# Reading the interface of a helical minibinder and an ankyrin repeat protein

Target, an ankyrin repeat domain-containing protein from Weeksellaceae: MKKLFSASFILLLLATISAQEITSEIKMMFKNDDITNFKKIISPEMINKCYSIENSSYSLLALSIKMDRPKIFNKLIEEKANLHLICDDKSPLMYAAKYGNADFTQKLLEKGVDKNQKSAKGNTALYYANKYSHSEIIKMLQ

Starting 77-residue minibinder: MTEEEREAIKAAMERYERQLKKNEKERKKVRAQVDKAEAKGGEGEEEEDALLKKLGVIWSRIFILKLRLKAAREALA

The predicted pose of the binder on its target:
């Protein structure tokens, strides 16, 4: 009985650890837009996970947009990251619109992202572009 | 186009490039302030919204400067 509980607890612990925390190594690569080392460690299993950072959760693609990391962003696009993945509230396109990055917005649209996707709060990327007056992005999304 | 007109376009391009660098620096600074306000959660929501609107003003300046630089390059071509 005690060994069965220990094995189940270990399996649950391993699952929760792998699903929830971004490593310090990955955080440093994002801090420096370190494509050289990022290329060495990226795997298909990593690309479409949600990573906890403080009180929020992000896909790697969304995090690259939030942190304005174009080298890592481009690599994730090349690796076919899920363009629609919502980990907390917003898709990658919604983050690009919120923070006003027209280059990321254009690249996502060129890859066929659904510009009408809604956030957990029911908002589109166009809503964020309008709310924050990102005029170039508004034109792209209309 | 006269040589005087060409030199005026080049001078304007230098001015636009300096303004673009200044606005990109301010954009990155304001973006960092947005991140700090986001970390506060609901307590920082009003501050975050104001900063995101300020960010939109900076992006509008950058957009206009890039259009002016594009037009100047085409005129000199």
């Amino acid at each position: 009985m005690k060994k069965l509980f220990s094995a189940s607890f270990i399996l649950l612990l391993l699952a929760t650890i792998s699903a929830q925390e971004i490593t310090s190594e990955i955080k440093m690569m994002f801090k420096n837009d370190d494509i050289t080392n990022f290329k060495k460690i990226i795997s298909p299993e990593m690309i479409n996970k949600c990573y906890s950072i403080e009180n929020s959760s992000y896909s790697l693609l969304a995090l690259s947009i939030k942190m304005d990391r174009p080298k890592i962003f481009n690599k994730l696009i090349e690796e076919k990251a899920n363009l629609h993945l919502i980990c907390d509230d917003k898709s990658p396109l919604m983050y690009a619109a919120k923070y006003g990055n027209a280059d990321f917005t254009q690249k996502l649209l060129e890859k066929g992202v659904d510009k009408n996707q809604k956030s957990a709060k029911g908002n589109t990327a166009l809503y964020y572009a309008n709310k924050y007056s990102h005029s170039e992005i508004i034109k792209m999304l209309q | 186009m006269t040589e005087e007109e060409r030199e005026a376009i080049k001078a304007a391009m230098e001015r636009y490039e300096r303004q673009l660098k200044k606005n990109e620096k301010e954009r990155k600074k304001v973006r960092a302030q947005v991140d700090k306000a986001e970390a506060k959660g609901g307590e920082g929501e009003e501050e975050e919204d104001a900063l995101l609107k300020k960010l939109g003003v900076i992006w509008s300046r950058i957009f206009i400067l890039k259009l002016r630089l594009k037009a100047a390059r085409e005129a000199l071509a």

Two binder helices lay across a site made of target helices and loops. Target Lys66 and Asp68 marked one side, Lys98, Tyr99 and Tyr132 the middle, and the surface around Ala102 and Glu136 the far side. All structures and outcomes here came from prediction, and none from experiment. Each mutant was compared with the parent sequence, meaning the best design up to that point.

## The contacts around target Tyr99 and Tyr132

The first mutant was Arg31Val + Gly56Met. Binder Arg31 had hydrogen-bonded to the backbone of target Lys66 and packed against Lys66 and Tyr99, while Gly56 had only grazed target Tyr132 and His134. The pair made predicted binding much weaker. No reliable pose emerged. Valine cannot make that side-chain hydrogen bond, and methionine may have crowded the interface, but their effects could not be separated.

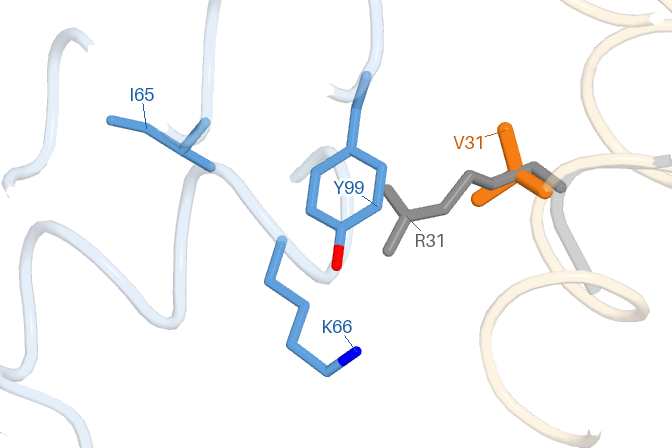
Arg31Val overlaid on the earlier pose near target Ile65, Lys66 and Tyr99, with the old side chain gray, the new one orange and the target blue. In every panel, a dashed line is a polar contact in that particular model; a bond that most other predictions lack is treated as absent in the text.

Lys53Arg changed a binder residue that rested against target Tyr132. The computed verdict was beneficial, and this became the parent sequence. Arginine kept the contact, while binder Glu38 stopped packing on target Tyr99. The flat guanidinium group may have suited the aromatic ring better, though the contacts alone did not explain the gain.

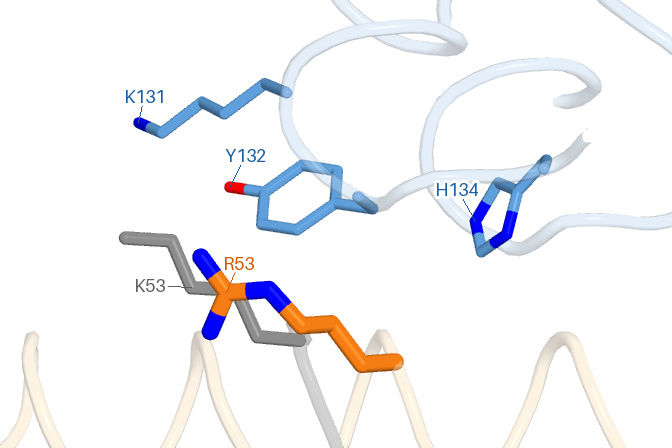
Lys53Arg beside target Lys131, Tyr132 and His134.

Glu45Arg + Arg53Glu reversed two binder charges, one at the fringe of target Lys131 and one against Tyr132. With these introduced, predicted affinity fell. Arg45 now sat near the like charge of Lys131, Glu53 only brushed Tyr132 and Ser133, and binder Leu55 and Trp59 lost their packing on target Tyr99 and Asp68, respectively. Repulsion and poorer packing probably both mattered.

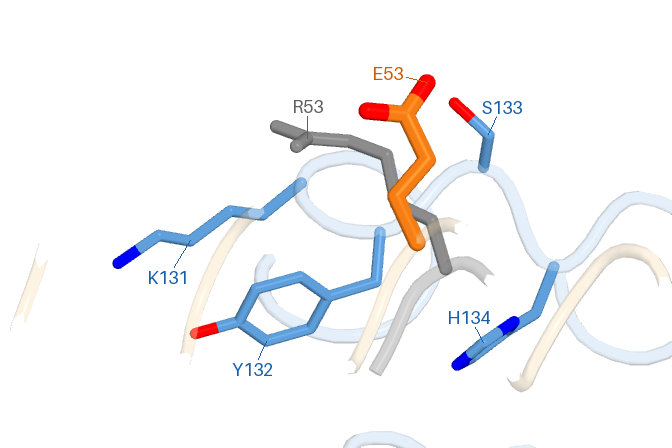
Arg53Glu near target Lys131, Tyr132, Ser133 and His134.

Next came Leu52Arg + Leu55Tyr. Binder Leu52 had nestled among target Lys98, Tyr99 and Tyr132, and Leu55 had leaned on Tyr99. Modelled binding was greatly diminished, with no dependable pose. A positive charge beside Lys98 or an extra ring against Tyr99 could each have spoiled a snug nonpolar fit.

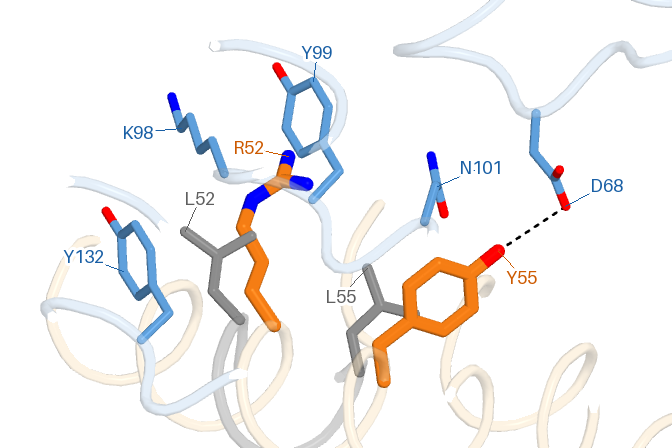
Leu52Arg + Leu55Tyr among target Asp68, Lys98, Tyr99, Asn101 and Tyr132.

## The flanks at target Lys66 and Glu136

Arg31Lys + Ser60Trp + Ile64Met altered the binder's hydrogen-bond donor to target Lys66 and two residues that skimmed target Glu136. What happened to predicted binding was that it dropped sharply. The complex could not be placed with confidence. Serine to tryptophan was the biggest jump in size, making crowding a plausible but unisolated cause.

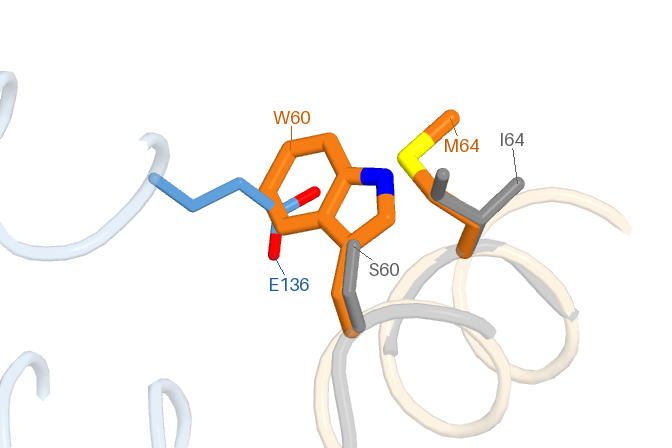
Ser60Trp + Ile64Met overlaid on the earlier pose near target Glu136.

Glu38Ser + Leu55Ala + Phe63Leu shrank three binder side chains. Glu38 had formed salt bridges with target Lys66 and Lys98 and a hydrogen bond with Tyr99. Leu55 had packed on Tyr99, and Phe63 on Ala102 and Met140. The replacements made computed binding weaker.

The pose shifted, leaving Ser38 and Leu63 with glancing contacts and Ala55 with none that lasted. Binder Asp49 gained a salt bridge to target Lys131, but Arg27 lost its bridge to target Asp68. The shorter side chains apparently could not hold the original arrangement.

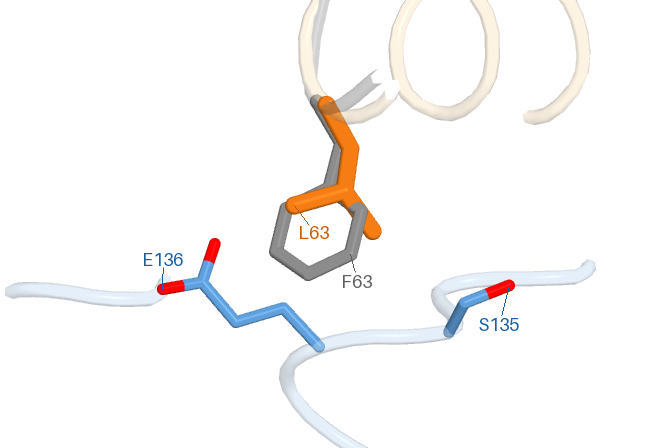
Phe63Leu near target Ser135 and Glu136, with the old binder overlaid on the new pose.

In Arg27Gly + Arg31Tyr + Glu45Arg, the original binder residues had bridged to target Asp68, bonded to the Lys66 backbone and grazed Lys131, respectively. The prediction judged this mutant detrimental. Tyr31 kept the backbone hydrogen bond and packed on Lys66 and Tyr99, but Gly27 offered no salt bridge and Arg45 again approached Lys131. The poorer charge pairing was a likely cause, and glycine may also have loosened the helix.

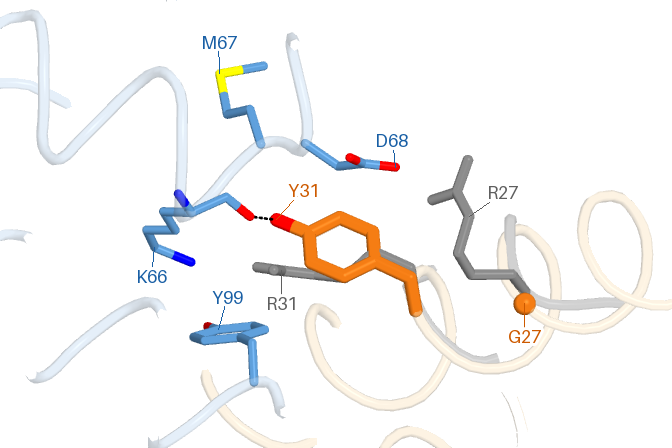
Arg31Tyr + Arg27Gly near target Lys66, Met67, Asp68 and Tyr99.

## The Lys98 pocket and the binder's outer surface

Glu48Asn + Leu52Phe + Arg53Leu replaced the binder's salt-bridge partner for target Lys98, the leucine between the target tyrosines, and the arginine on Tyr132. With these in place, expected affinity fell steeply. No convincing pose remained to inspect. Asparagine lacked the negative charge and phenylalanine may have been too bulky, but neither was tested alone.

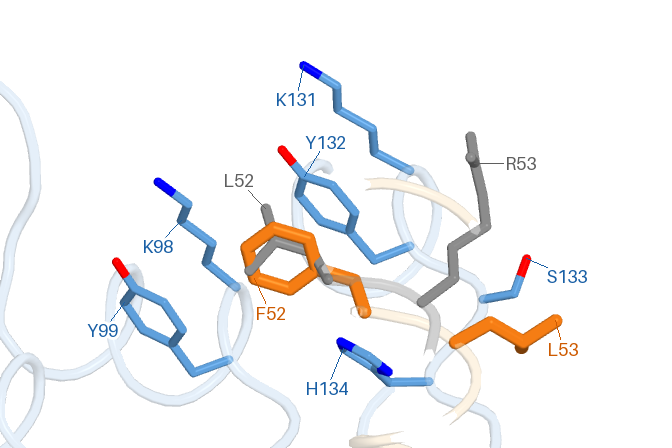
Leu52Phe + Arg53Leu near target Lys98, Tyr99, Tyr132 and His134.

Arg15Phe changed a residue in the binder's first helix that had no lasting contact with the target. Predicted binding was essentially preserved, and the parent sequence stayed. Phenylalanine made no steady contact either, so the position was presumably too remote to matter.

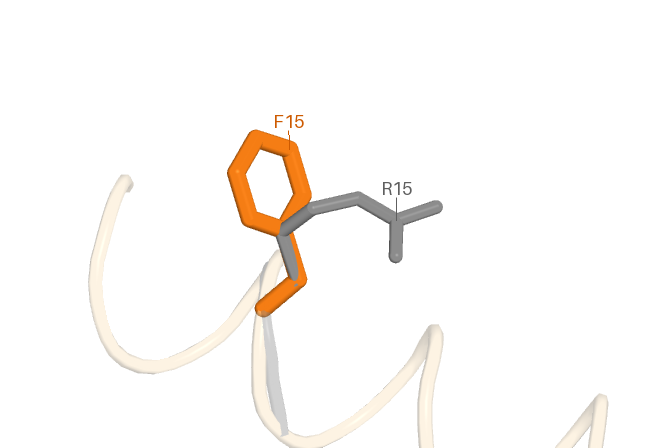
Arg15Phe, with the old binder overlaid on the new pose and no target residue near enough to draw.

## The target loops at Asp68, Gly100 and Ser133

Arg31Leu + Arg53Phe + Phe63Tyr involved the binder's contacts with target Lys66 and Tyr99, with Tyr132, and with Ala102 and Met140, respectively. Modelled binding went down. Leu31 still packed but made no hydrogen bond, Phe53 lay on Ser133 instead of Tyr132, and Tyr63 exchanged Met140 for Glu136. Binder Glu24 also came near the like charge of target Asp68. The new packing seemingly did not repay the losses.

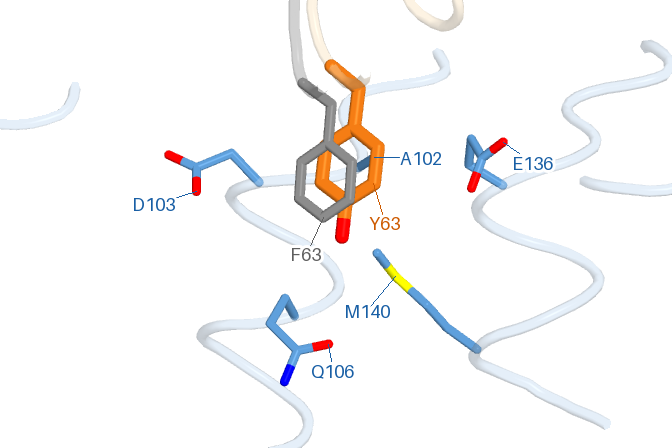
Phe63Tyr among target Ala102, Asp103, Gln106, Glu136 and Met140.

Arg27Lys + Trp59Gln + Leu67Lys followed. Binder Arg27 had paired with target Asp68, and Trp59 had packed on Asp68, Gly100 and Asn101 while hydrogen-bonding to the Tyr99 backbone. Binder Leu67 had made no steady contact. The three made predicted binding stronger and were carried forward.

Lys27 kept the salt bridge, Gln59 kept the backbone bond and the Gly100 contact, and Lys67 stayed clear of the target. Binder Arg31 also no longer sat close to the charge of target Lys66. A slimmer polar donor may have suited this loop, though the credit belonged to the set.

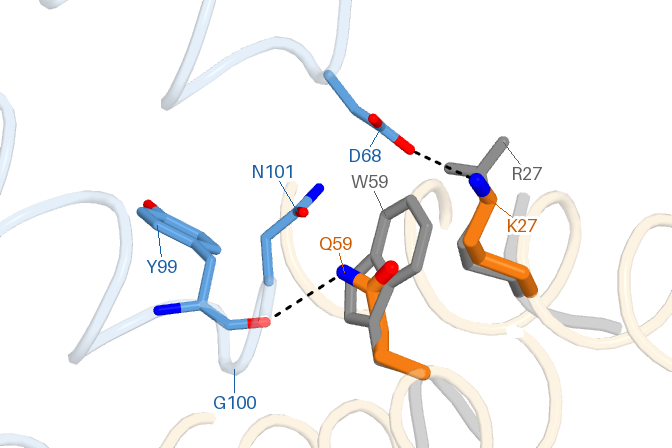
Trp59Gln + Arg27Lys near target Asp68, Tyr99, Gly100 and Asn101.

In Arg31Lys + Val57Glu, binder Arg31 had touched target Tyr99 and bonded to the Lys66 backbone, whereas Val57 had no stable target contact. The modelled effect was beneficial, giving a new parent sequence. Lys31 kept both interactions despite nearing the charge of Lys66, Glu57 stayed off the target, and binder Glu38 regained its packing on Tyr99. The cause of the gain was unclear, but Arg31Lys now looked an unlikely explanation for the earlier collapse with Ser60Trp + Ile64Met.

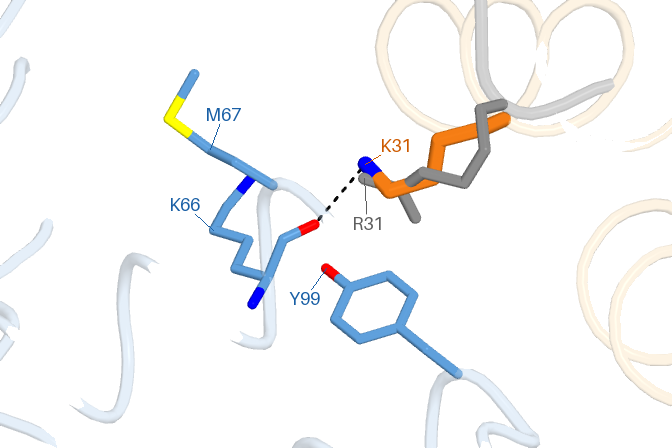
Arg31Lys beside target Lys66, Met67 and Tyr99.

Gly44Ala + Asp49Asn + Ser60Ala changed a binder loop residue away from the target, a residue packed on target Tyr132, and one just reaching target Glu136. With these introduced, computed affinity rose, and all three were kept. Their contacts were essentially unchanged and so did not explain the result. Alanine may have stiffened the loop or steadied the helix.

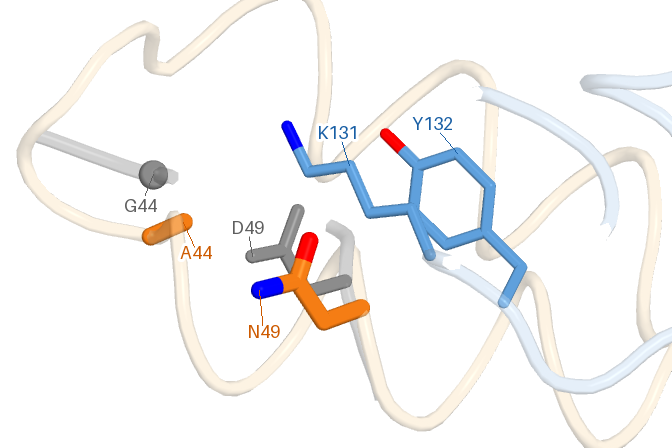
Asp49Asn + Gly44Ala, with target Lys131 and Tyr132.

## The stretch from target Lys66 to Met140

Next was Leu52Phe + Gln59Glu + Phe63Asp. Binder Leu52 still sat among target Lys98, Tyr99 and Tyr132. Gln59 now hydrogen-bonded to Asn101 as well as the Tyr99 backbone, and Phe63 covered Ala102, Asp103, Gln106 and Met140. Predicted binding was severely diminished, and no trustworthy pose was found. Glutamate cannot donate to a backbone carbonyl, aspartate would bring a negative charge toward target Asp103, and Phe52 may again have been too large.

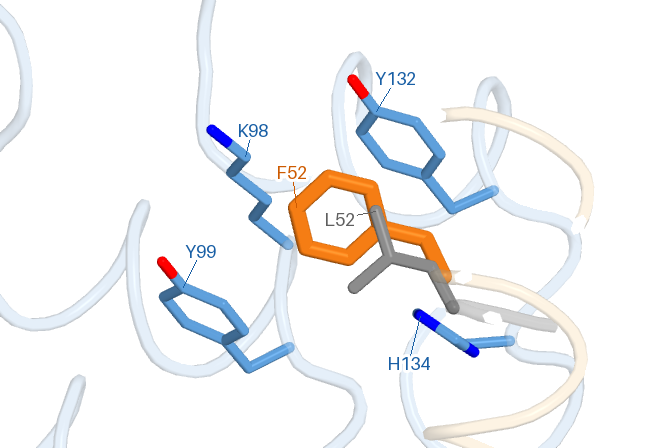
Leu52Phe among target Lys98, Tyr99, Tyr132 and His134.

Glu38Asp + Arg53Ala + Leu55Gln altered the binder glutamate linking target Lys66, Lys98 and Tyr99, plus the residues packed on Tyr132 and Tyr99. Expected binding went down. Asp38 bridged only to Lys66, Ala53 hardly reached Tyr132, and binder Glu48 lost its bridge to Lys98. New hydrogen bonds from binder Gln55 and Gln59 to the target backbone apparently could not offset the lost reach and packing.

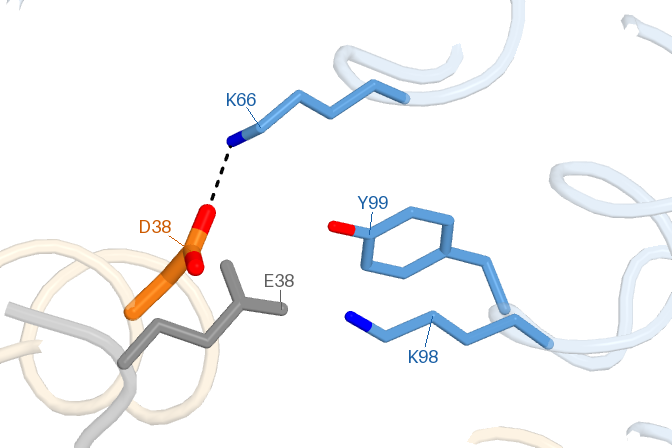
Glu38Asp near target Lys66, Lys98 and Tyr99.

Lys31Tyr + Glu48Asp + Leu52Ala changed the binder's donor to the target Lys66 backbone, its bridge to Lys98, and the central leucine. Together they made modelled binding far weaker. Asp48 kept the bridge and Ala52 touched the same three target residues as leucine, but Tyr31 lay on target Met67 and Asp68 without its hydrogen bond. Binder Gln59 also lost its bond to the Tyr99 backbone. The missing bonds and a less well filled pocket may have outweighed a new hydrogen bond from binder Asn49 to Tyr132.

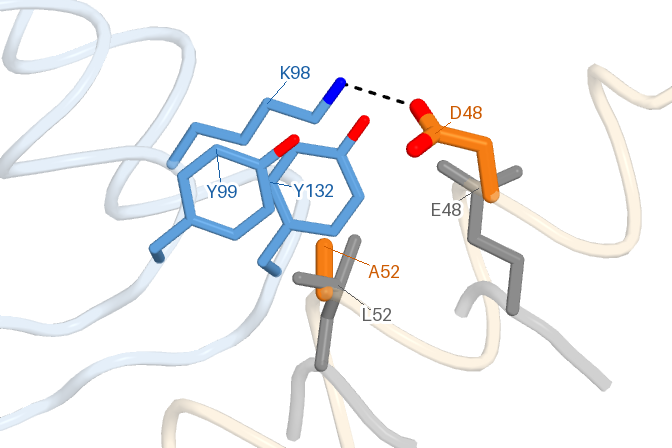
Leu52Ala + Glu48Asp near target Lys98, Tyr99 and Tyr132.

Lys31Glu reversed the charge of the binder residue bonded to the target Lys66 backbone. The computed verdict was detrimental. Glu31 lost that bond and sat near the like charge of target Asp68. Binder Asp35 gained a salt bridge to Lys66, but Glu38 lost its bridge to Lys98. Despite the positive target lysine nearby, this spot seemed to call for a hydrogen-bond donor rather than an acid.

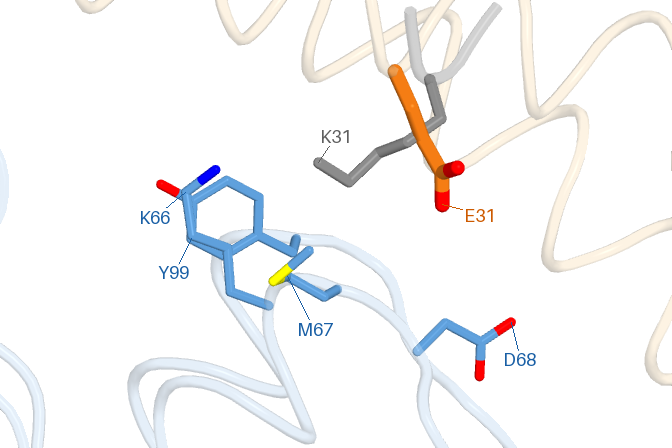
Lys31Glu near target Lys66, Met67, Asp68 and Tyr99.

## What the target wanted from a binder

The best design carried Arg27Lys + Arg31Lys + Gly44Ala + Asp49Asn + Lys53Arg + Val57Glu + Trp59Gln + Ser60Ala + Leu67Lys. It was predicted to bind far better than the start, with a confidently modelled interface.

Final sequence: MTEEEREAIKAAMERYERQLKKNEKEKKKVKAQVDKAEAKGGEAEEEENALLRKLGEIQARIFILKKRLKAAREALA

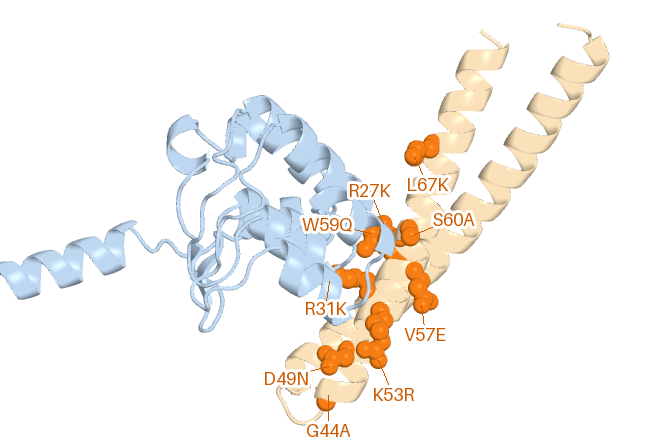
The whole final complex, with the target pale blue, the binder pale orange and side chains differing from the start as orange spheres.

The predictions favored a nonpolar center, with binder Leu52 among target Lys98, Tyr99 and Tyr132 and binder Leu55 on Tyr99. Every mutant that changed either leucine did worse, though always in company with other replacements. Binder Phe63 covered the patch at target Ala102 and Met140, while Asn49 and Arg53 lay against Tyr132. Arginine at 53 was the only improvement shown by a single replacement.

Around that center, the models preferred long acids at binder positions 38 and 48 for the target's lysines, and a positive residue at 27 for target Asp68. They also favored hydrogen-bond donors at 31 and 59, here lysine and glutamine, for the backbone of target Lys66 and Tyr99.

The clearest thing to avoid was an acid at binder position 31. With less certainty, the predictions also argued against arginine at 45, bulk at 56 or 60, acids at 53, 59 or 63, and shortening the side chains that reached the target's lysines and tyrosines.